How can an antibody grip a surface that mixes greasy rings, positive charges and serine-rich loops? This site on signal peptidase I from [Leptolyngbya] sp. PCC 7376 poses that problem: its phenylalanines invite nonpolar cover, while its polar groups need partners to replace the water they lose.

Target sequence: MVQISGDSMYPTYRDGTRVLVNLDAYLQKTPESKDVVLALHPFKIGVYIIKRVSHVTDDGRYFVVGDNSFSSSDSRGFGPLRLEKILGRVIETRSHE

Starting antibody Fv: VH: EVQLVESGGGLIQPGGSLRLSCVVSGFTFSDNYMSWIRQAPGKGLEWVSVIIYGDHTYYADSVKGRFTISRDSSQNTLYLQMNSLRAEDTAVYYCARLSGGRDAWGQGTLVTVSS VL: DIQMTQSPSPLSASVGDRVTITCQASQDIFKFLNWYQQKPGKAPKLLIHDASNLQAGVPSRFSGSGSGTDFTFTISSLQPEDIATYYCQQGYVPPYTFGGGTKVEIK

Predicted starting complex, target first:
């Protein structure tokens, strides 16, 4: 169970929303476009982020963005993520939808 | 209130150096992407540089090797060190936070590079 | 660097006209395109981010659409206060290049 902090996934997930993460989601398959993932921030050691996969880049990395276009620090600045930075897929158990 | 205030512009001869400063308030400086954008008189906007995380920096080809973006988070100040200035660098220089949907822009500072 | 090609430039129209500005990217930028308005002597103002998302306080006559390489900005009914220069900008990857601008004038 992971709690959302901040507004980067608004309105999909609001600040304080608790979500379930499948940490085994990517043992046998890779992330796909539109998946919501738990990942490690590429530059802030020990910082976890939750973002949506926009697309896979030509070199096989994952371009992730927040659903809230007004408030997101994501691959548009820090670049696409390598697979080893992606820890699991968000499974919605307490969605606002 | 978010404020960005540029300073350090002025008249300089070609080949000279100048450092622009941008003091920010009203947001957490270190968590935002900070950019310099310039506009030559009567011309369009040209993106110059961005700093996104400490020393992670990007530059337009026209300034690469001559300009250096940096920041001092303890003083909430963004810098642009401009070396080997050319006449084509003459422009109003804006500092900006370009965070997708949460833009903030300064008023600009004029740099004139002329003999 | 991703080049952004904007047209027309300039554009003259009458009050009440539908105004259309197009922007073409030199490579796929998905939906990561922004539209700015700049009035003389002022810093640019963001109107639309990520192709179609209208900023708070921006009138509903402004809209944007497109993805990939081809994007459109529309003013459904031109008002006198809309006289300005409009810029597209790709927000996908650095360098975040701007289009050349479209100056909109009332004829």

Every structure and outcome here comes from computer modelling, with no binding measured in the laboratory. Antibody residues are marked HC (heavy chain) or LC (light chain), and unmarked residues belong to the target. Numbering is sequential along each chain. Each variant is compared with the parent sequence, the best design so far.

## Variant 1: the contact with F43

What does HC H56->Y + LC K31->N + LC P94->L do? HC H56 rests against F43, LC K31 has no stable contact, and LC P94 grazes R76.

Result: A large predicted loss. No reliable binding pose emerges, so the contacts cannot explain it.

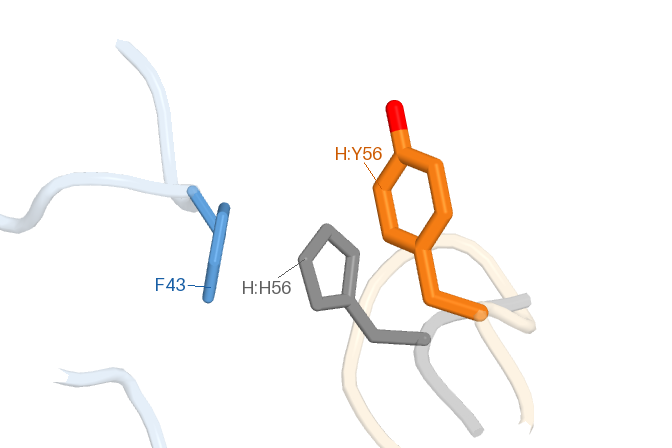
HC H56->Y is overlaid on the parent pose near F43, with the old side chain gray, the new one orange and the target blue. Each close-up shows one of several predicted models, with close polar atoms joined by dashes; the discussion ignores those that don't recur across predictions.

## Variant 2: beside the target's backbone

How does HC Y33->A + HC G101->D + LC N53->K fare? HC Y33 lies against G77 and hydrogen-bonds to the D74 backbone. HC G101 bonds backbone to backbone with S69, which LC N53 brushes.

Result: The variant comes out far behind in the prediction, without a dependable pose. Alanine cannot supply tyrosine's hydrogen bond, though any of the mutations could be responsible.

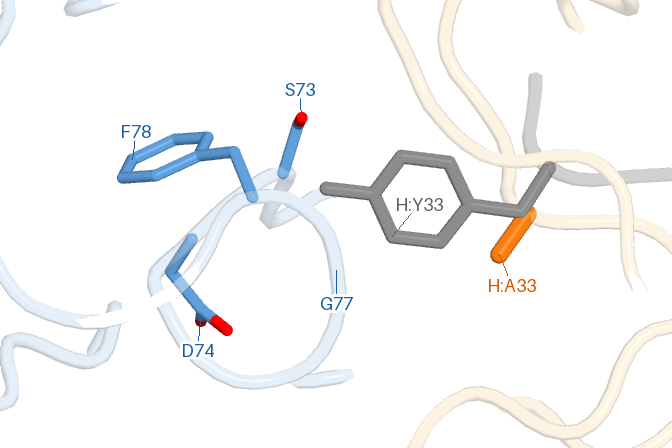
HC Y33->A is shown with S73, D74, G77 and F78.

## Variant 3: a shorter branch, a larger ring

What follows from HC I52->V + LC Y92->W? HC I52 touches G77, while LC Y92 hydrogen-bonds to H55 and leans on H55 and F63.

Result: The pair is expected to reduce affinity sharply, and the model finds no convincing pose. Losing the tyrosine hydroxyl or shortening the isoleucine may matter.

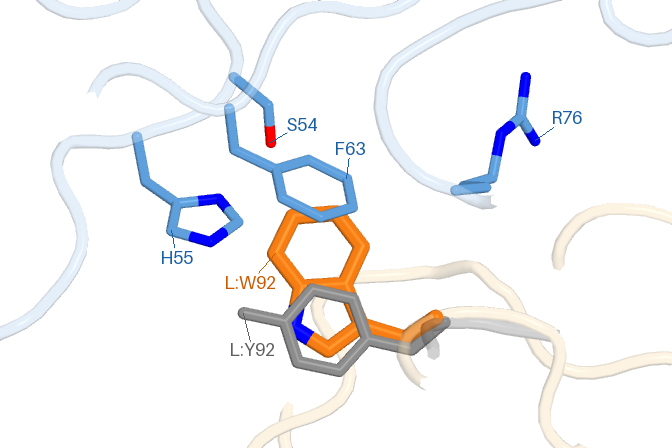
LC Y92->W is overlaid on the parent pose near H55, F63 and R76.

## Variant 4: more polar side chains

What about HC Y53->D + LC F30->H? HC Y53, in CDR-H2, sits against F43 and K44. LC F30, in CDR-L1, meets H55 on a target strand.

Result: A predicted gain, making this the parent sequence. HC D53 hydrogen-bonds to H41 and S73, and LC H30 keeps its ring against H55 while adding a hydrogen bond. HC Y58 also bonds to the G77 backbone. The new polar pairings plausibly outweigh a lost salt bridge between HC D31 and K44.

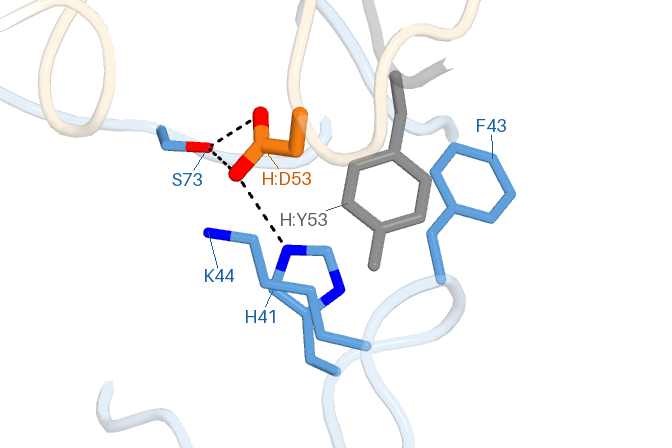
HC Y53->D is shown with H41, F43, K44 and S73.

## Variant 5: bulk in three loops

How does the interface take HC I52->F + HC G100->Q + HC R102->Y + LC P94->H? HC I52 now touches F43, G77 and F78, and HC R102 touches F70. HC G100 skims S69, and LC P94 skims R76 and G77.

Result: Predicted affinity falls steeply, and no pose is trustworthy. Crowding is possible, but the cause is unresolved.

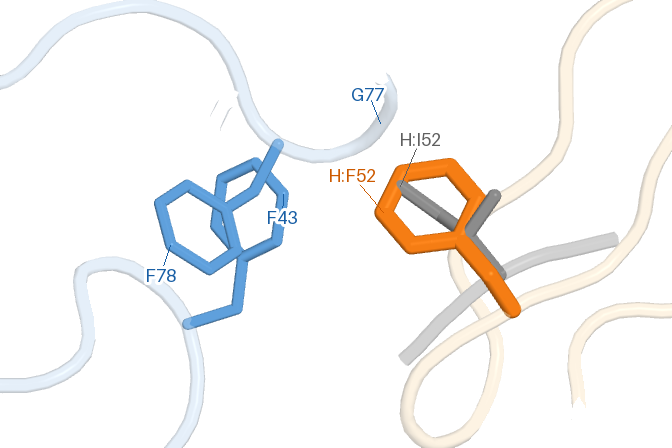
HC I52->F is overlaid on the parent pose near F43, G77 and F78.

## Variant 6: around R76 and F70

What comes of HC G100->D + HC R102->P + LC F32->L + LC G91->R? LC F32 covers F63, V65 and R76, and HC R102 meets F70. HC G100 and LC G91 lightly touch S69 and R76, respectively.

Result: The prediction puts it far behind, with no settled pose. Removing an aromatic ring and adding positive charge near R76 are both plausible costs.

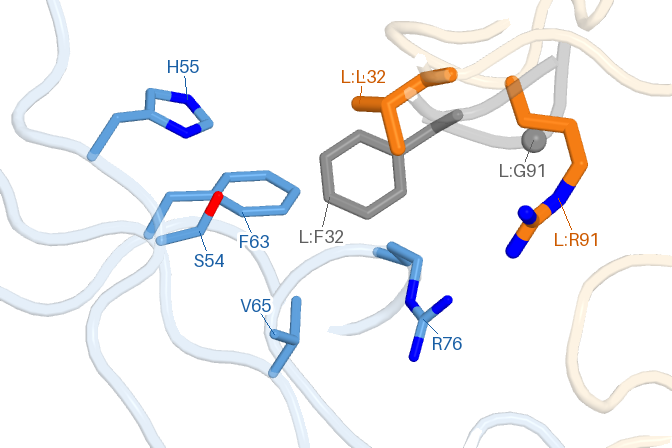
LC F32->L + LC G91->R is overlaid on the parent pose near F63, V65 and R76.

## Variant 7: trading tyrosine and aspartate

What happens with HC Y33->D + HC D103->Y? HC Y33 contacts S73 and G77, hydrogen-bonding to S73 and the D74 backbone. HC D103 has no lasting contact.

Result: This brings a large predicted loss. HC D33 hardly reaches S73, and HC Y103 finds no steady partner. CDR-H3 gains backbone bonds to S72 and R76 but loses one to S69. In this setting, nothing seems to make up for the lost tyrosine contacts.

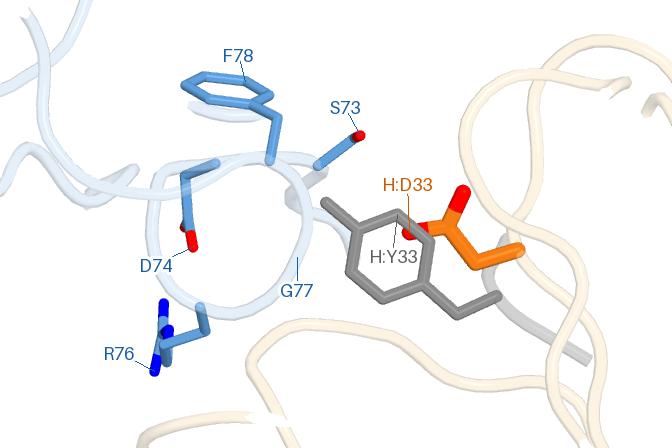
HC Y33->D is shown with S73, D74 and G77.

## Variant 8: reworking CDR-H3

Where does HC S99->G + HC R102->F + HC D103->Y land? HC S99 and HC R102 both touch F70, while HC D103 lacks a steady partner.

Result: It comes out ahead in the prediction and becomes the parent sequence. HC Y103 now lies against F70 and hydrogen-bonds to its backbone. HC G99 makes only glancing contacts, HC F102 none that persist, and the S69 backbone bond passes from HC G101 to HC G100. Since the same tyrosine found no partner in variant 7, its new neighbours may help position it.

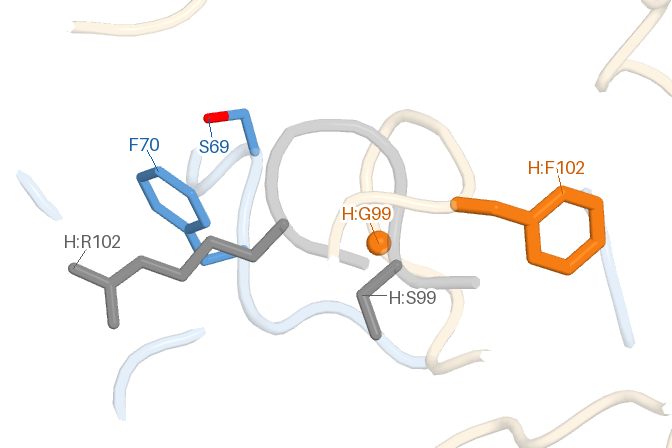
HC S99->G + HC R102->F is shown with S69 and F70.

## Variant 9: around the short helix

What is the effect of HC Y33->D + HC I52->L + HC L98->F + LC P94->R? HC Y33 engages S73, D74 and G77, and HC I52 touches G77. HC L98 has no stable contact, and LC P94 grazes R76.

Result: The set is expected to enhance affinity and is carried forward as the parent sequence. HC D33 hydrogen-bonds to S73, HC L52 spans F43, G77 and F78, HC F98 presses on R76, and LC R94 bonds to the G77 backbone. HC D53 trades H41 and S73 for a salt bridge with K44, and LC D50 gains a bond to S69. Fuller coverage of the R76 to F78 helix may explain why HC Y33->D is tolerated here, unlike in variant 7.

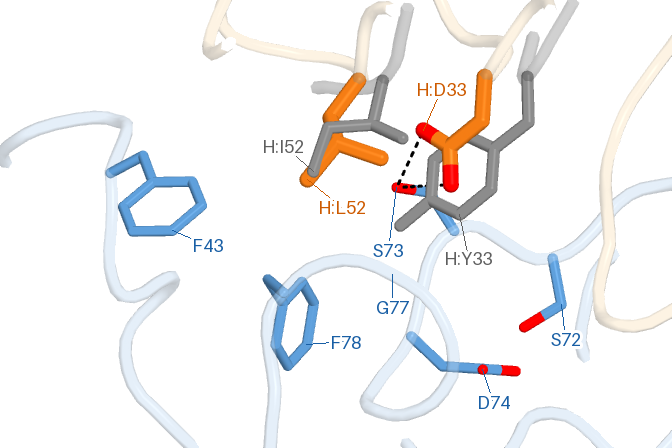
HC Y33->D + HC I52->L is shown with F43, S73, G77 and F78.

## Variant 10: CDR-H2 and the light chain

How does HC G54->W + LC H49->I + LC Y96->E compare? HC G54 brushes K44, framework residue LC H49 brushes S69, and LC Y96 hydrogen-bonds to the R76 backbone.

Result: A predicted loss. HC W54 spreads over H41, F43, K44 and F78, and LC I49 meets S69 and F70. But LC E96 scarcely touches R76 despite its opposite charge, and HC D33 loses S73. The added packing apparently cannot repay the lost hydrogen bonds.

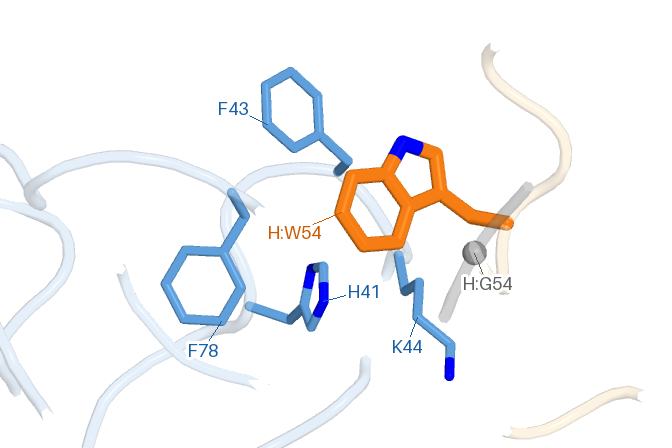
HC G54->W is shown with H41, F43, K44 and F78.

## Variant 11: two tyrosines and a glycine

What does HC G100->L + HC Y103->H + LC Y92->K bring? HC G100 skims R76, HC Y103 rests on S69 and F70, and LC Y92 engages H55 and F63.

Result: It falls far behind in the prediction. HC L100 reaches S69, F70 and R76, but HC H103 and LC K92 retain only faint contacts, and HC R97 loses its bond to the F70 backbone. Weakening both tyrosine sites probably costs more than leucine adds.

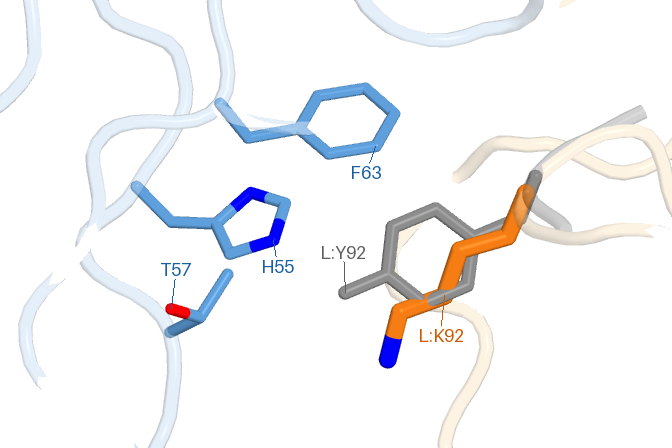
LC Y92->K is shown with H55, T57 and F63.

## Variant 12: across both chains

And HC D33->T + HC G54->S + HC G100->E + LC Y92->I? HC D33 bonds to S73, and LC Y92 bonds to H55 and touches F63. HC G54 and HC G100 graze K44 and R76, respectively.

Result: These mutations are expected to reduce affinity. HC T33 loses S73, and LC I92 keeps only F63. HC S54 gains F43 and K44, and HC E100 reaches S69, F70 and R76. As HC R97 and HC Y103 lose contacts with F70, the glutamate may be displacing existing partners.

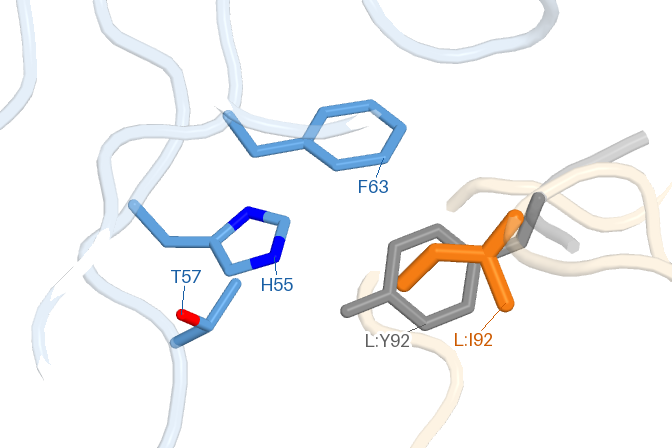
LC Y92->I is shown with H55, T57 and F63.

## Variant 13: the neighbours of R76

What results from HC D33->Y + HC G99->T + LC F32->M + LC Y96->F? HC D33 bonds to S73, HC G99 and LC Y96 bond to R76, and LC F32 covers F63, V65 and R76.

Result: The predicted loss is large. HC Y33 touches S73 and G77 without a hydrogen bond, HC T99 bonds to the S69 backbone instead of R76, and LC M32 misses V65. LC F96, lacking the hydroxyl, makes only slight contact with R76. A looser hold on that arginine is a likely contributor.

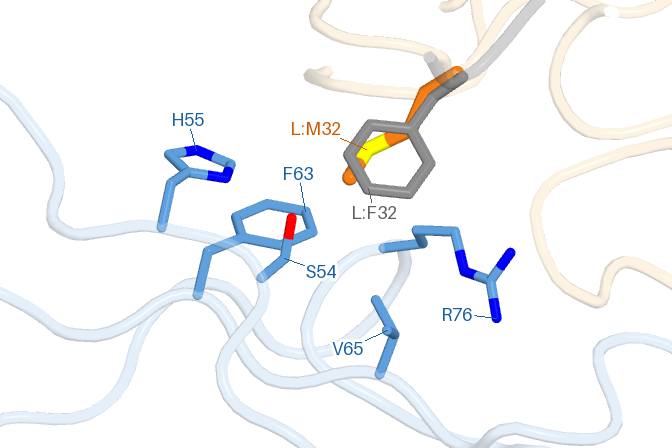
LC F32->M is shown with F63, V65 and R76.

## Variant 14: a tyrosine in each chain

How does HC D53->Y + LC F32->Y perform? HC D53 forms the salt bridge with K44, and LC F32 sits against F63, V65 and R76.

Result: Predicted affinity is essentially unchanged, and the parent sequence stays. HC Y53 rests on H41 and K44 without the salt bridge. LC Y32 preserves the ring's contacts and adds a hydrogen bond to S54. Both mutations may be neutral, or they may cancel.

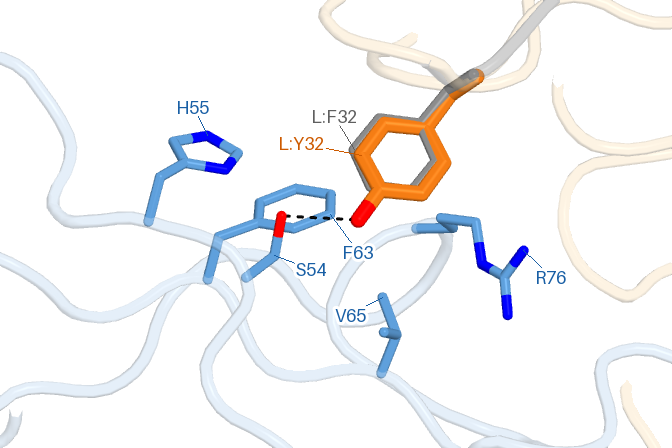
LC F32->Y is shown with S54, F63, V65 and R76.

## Variant 15: changing reach

What does HC D33->E + HC L52->G + HC R97->N do? HC D33 bonds to S73, HC L52 covers F43, G77 and F78, and HC R97 touches F70 and bonds to its backbone.

Result: The variant comes out well behind, a large predicted loss. HC E33 only brushes the target, while HC G52 and HC N97 lose steady contact, probably for lack of reach. HC D53 regains bonds to H41 and S73, seemingly too little to compensate.

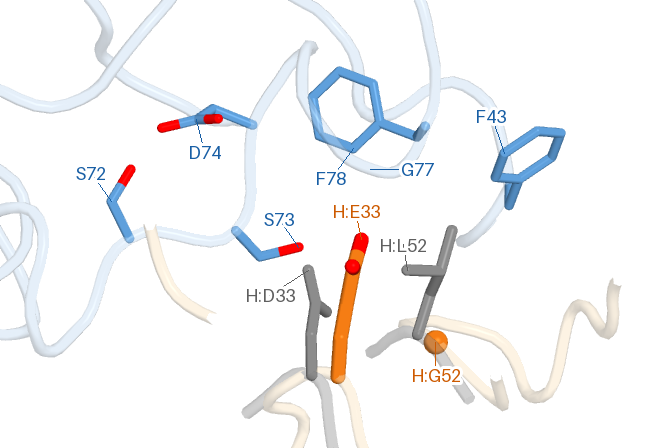
HC D33->E + HC L52->G is shown with F43, S73, G77 and F78.

## What does this target want?

The best design is variant 9, which carries the mutations of variants 4 and 8 and comes out far ahead of the start in the prediction, with a confidently modelled interface.

Final sequence: VH: EVQLVESGGGLIQPGGSLRLSCVVSGFTFSDNDMSWIRQAPGKGLEWVSVILDGDHTYYADSVKGRFTISRDSSQNTLYLQMNSLRAEDTAVYYCARFGGGFYAWGQGTLVTVSS VL: DIQMTQSPSPLSASVGDRVTITCQASQDIHKFLNWYQQKPGKAPKLLIHDASNLQAGVPSRFSGSGSGTDFTFTISSLQPEDIATYYCQQGYVRPYTFGGGTKVEIK

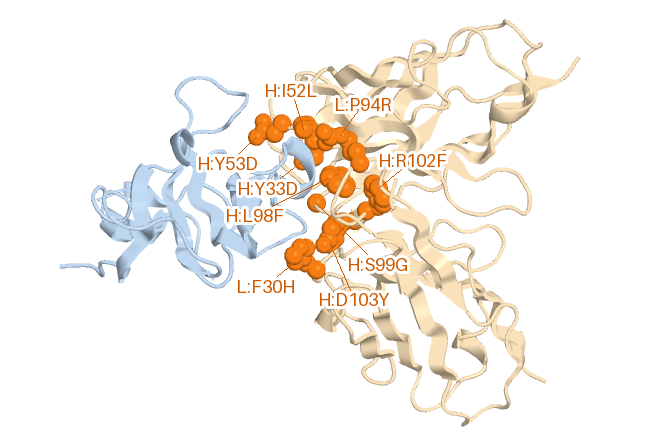
The final complex shows the target in pale blue, the antibody in pale orange and side chains that differ from the start as orange spheres.

No mutation was tested alone, so the lessons rest on combinations. The predictions favor surrounding R76 with aromatic rings at HC 98 and LC 32, a salt bridge from LC D50, and hydrogen bonds from HC G99 and LC Y96. Beside it, they favor HC L52 over F43, G77 and F78, with HC H56 on F43 and LC R94 reaching the G77 backbone.

On the strands, they favor rings that also hydrogen-bond, LC H30 and LC Y92 against H55. In the loops, they favor HC R97 and HC Y103 on F70, and HC D33 on S73 once the surrounding mutations are in place. Near K44, HC 53 appears to accept aspartate or tyrosine.

The predictions argue against replacing LC Y92 or LC Y96, removing the ring at LC 32, shrinking HC 52 or adding a side chain at HC G100, since every variant that did so fell behind. Extra packing is not favored when it costs established hydrogen bonds.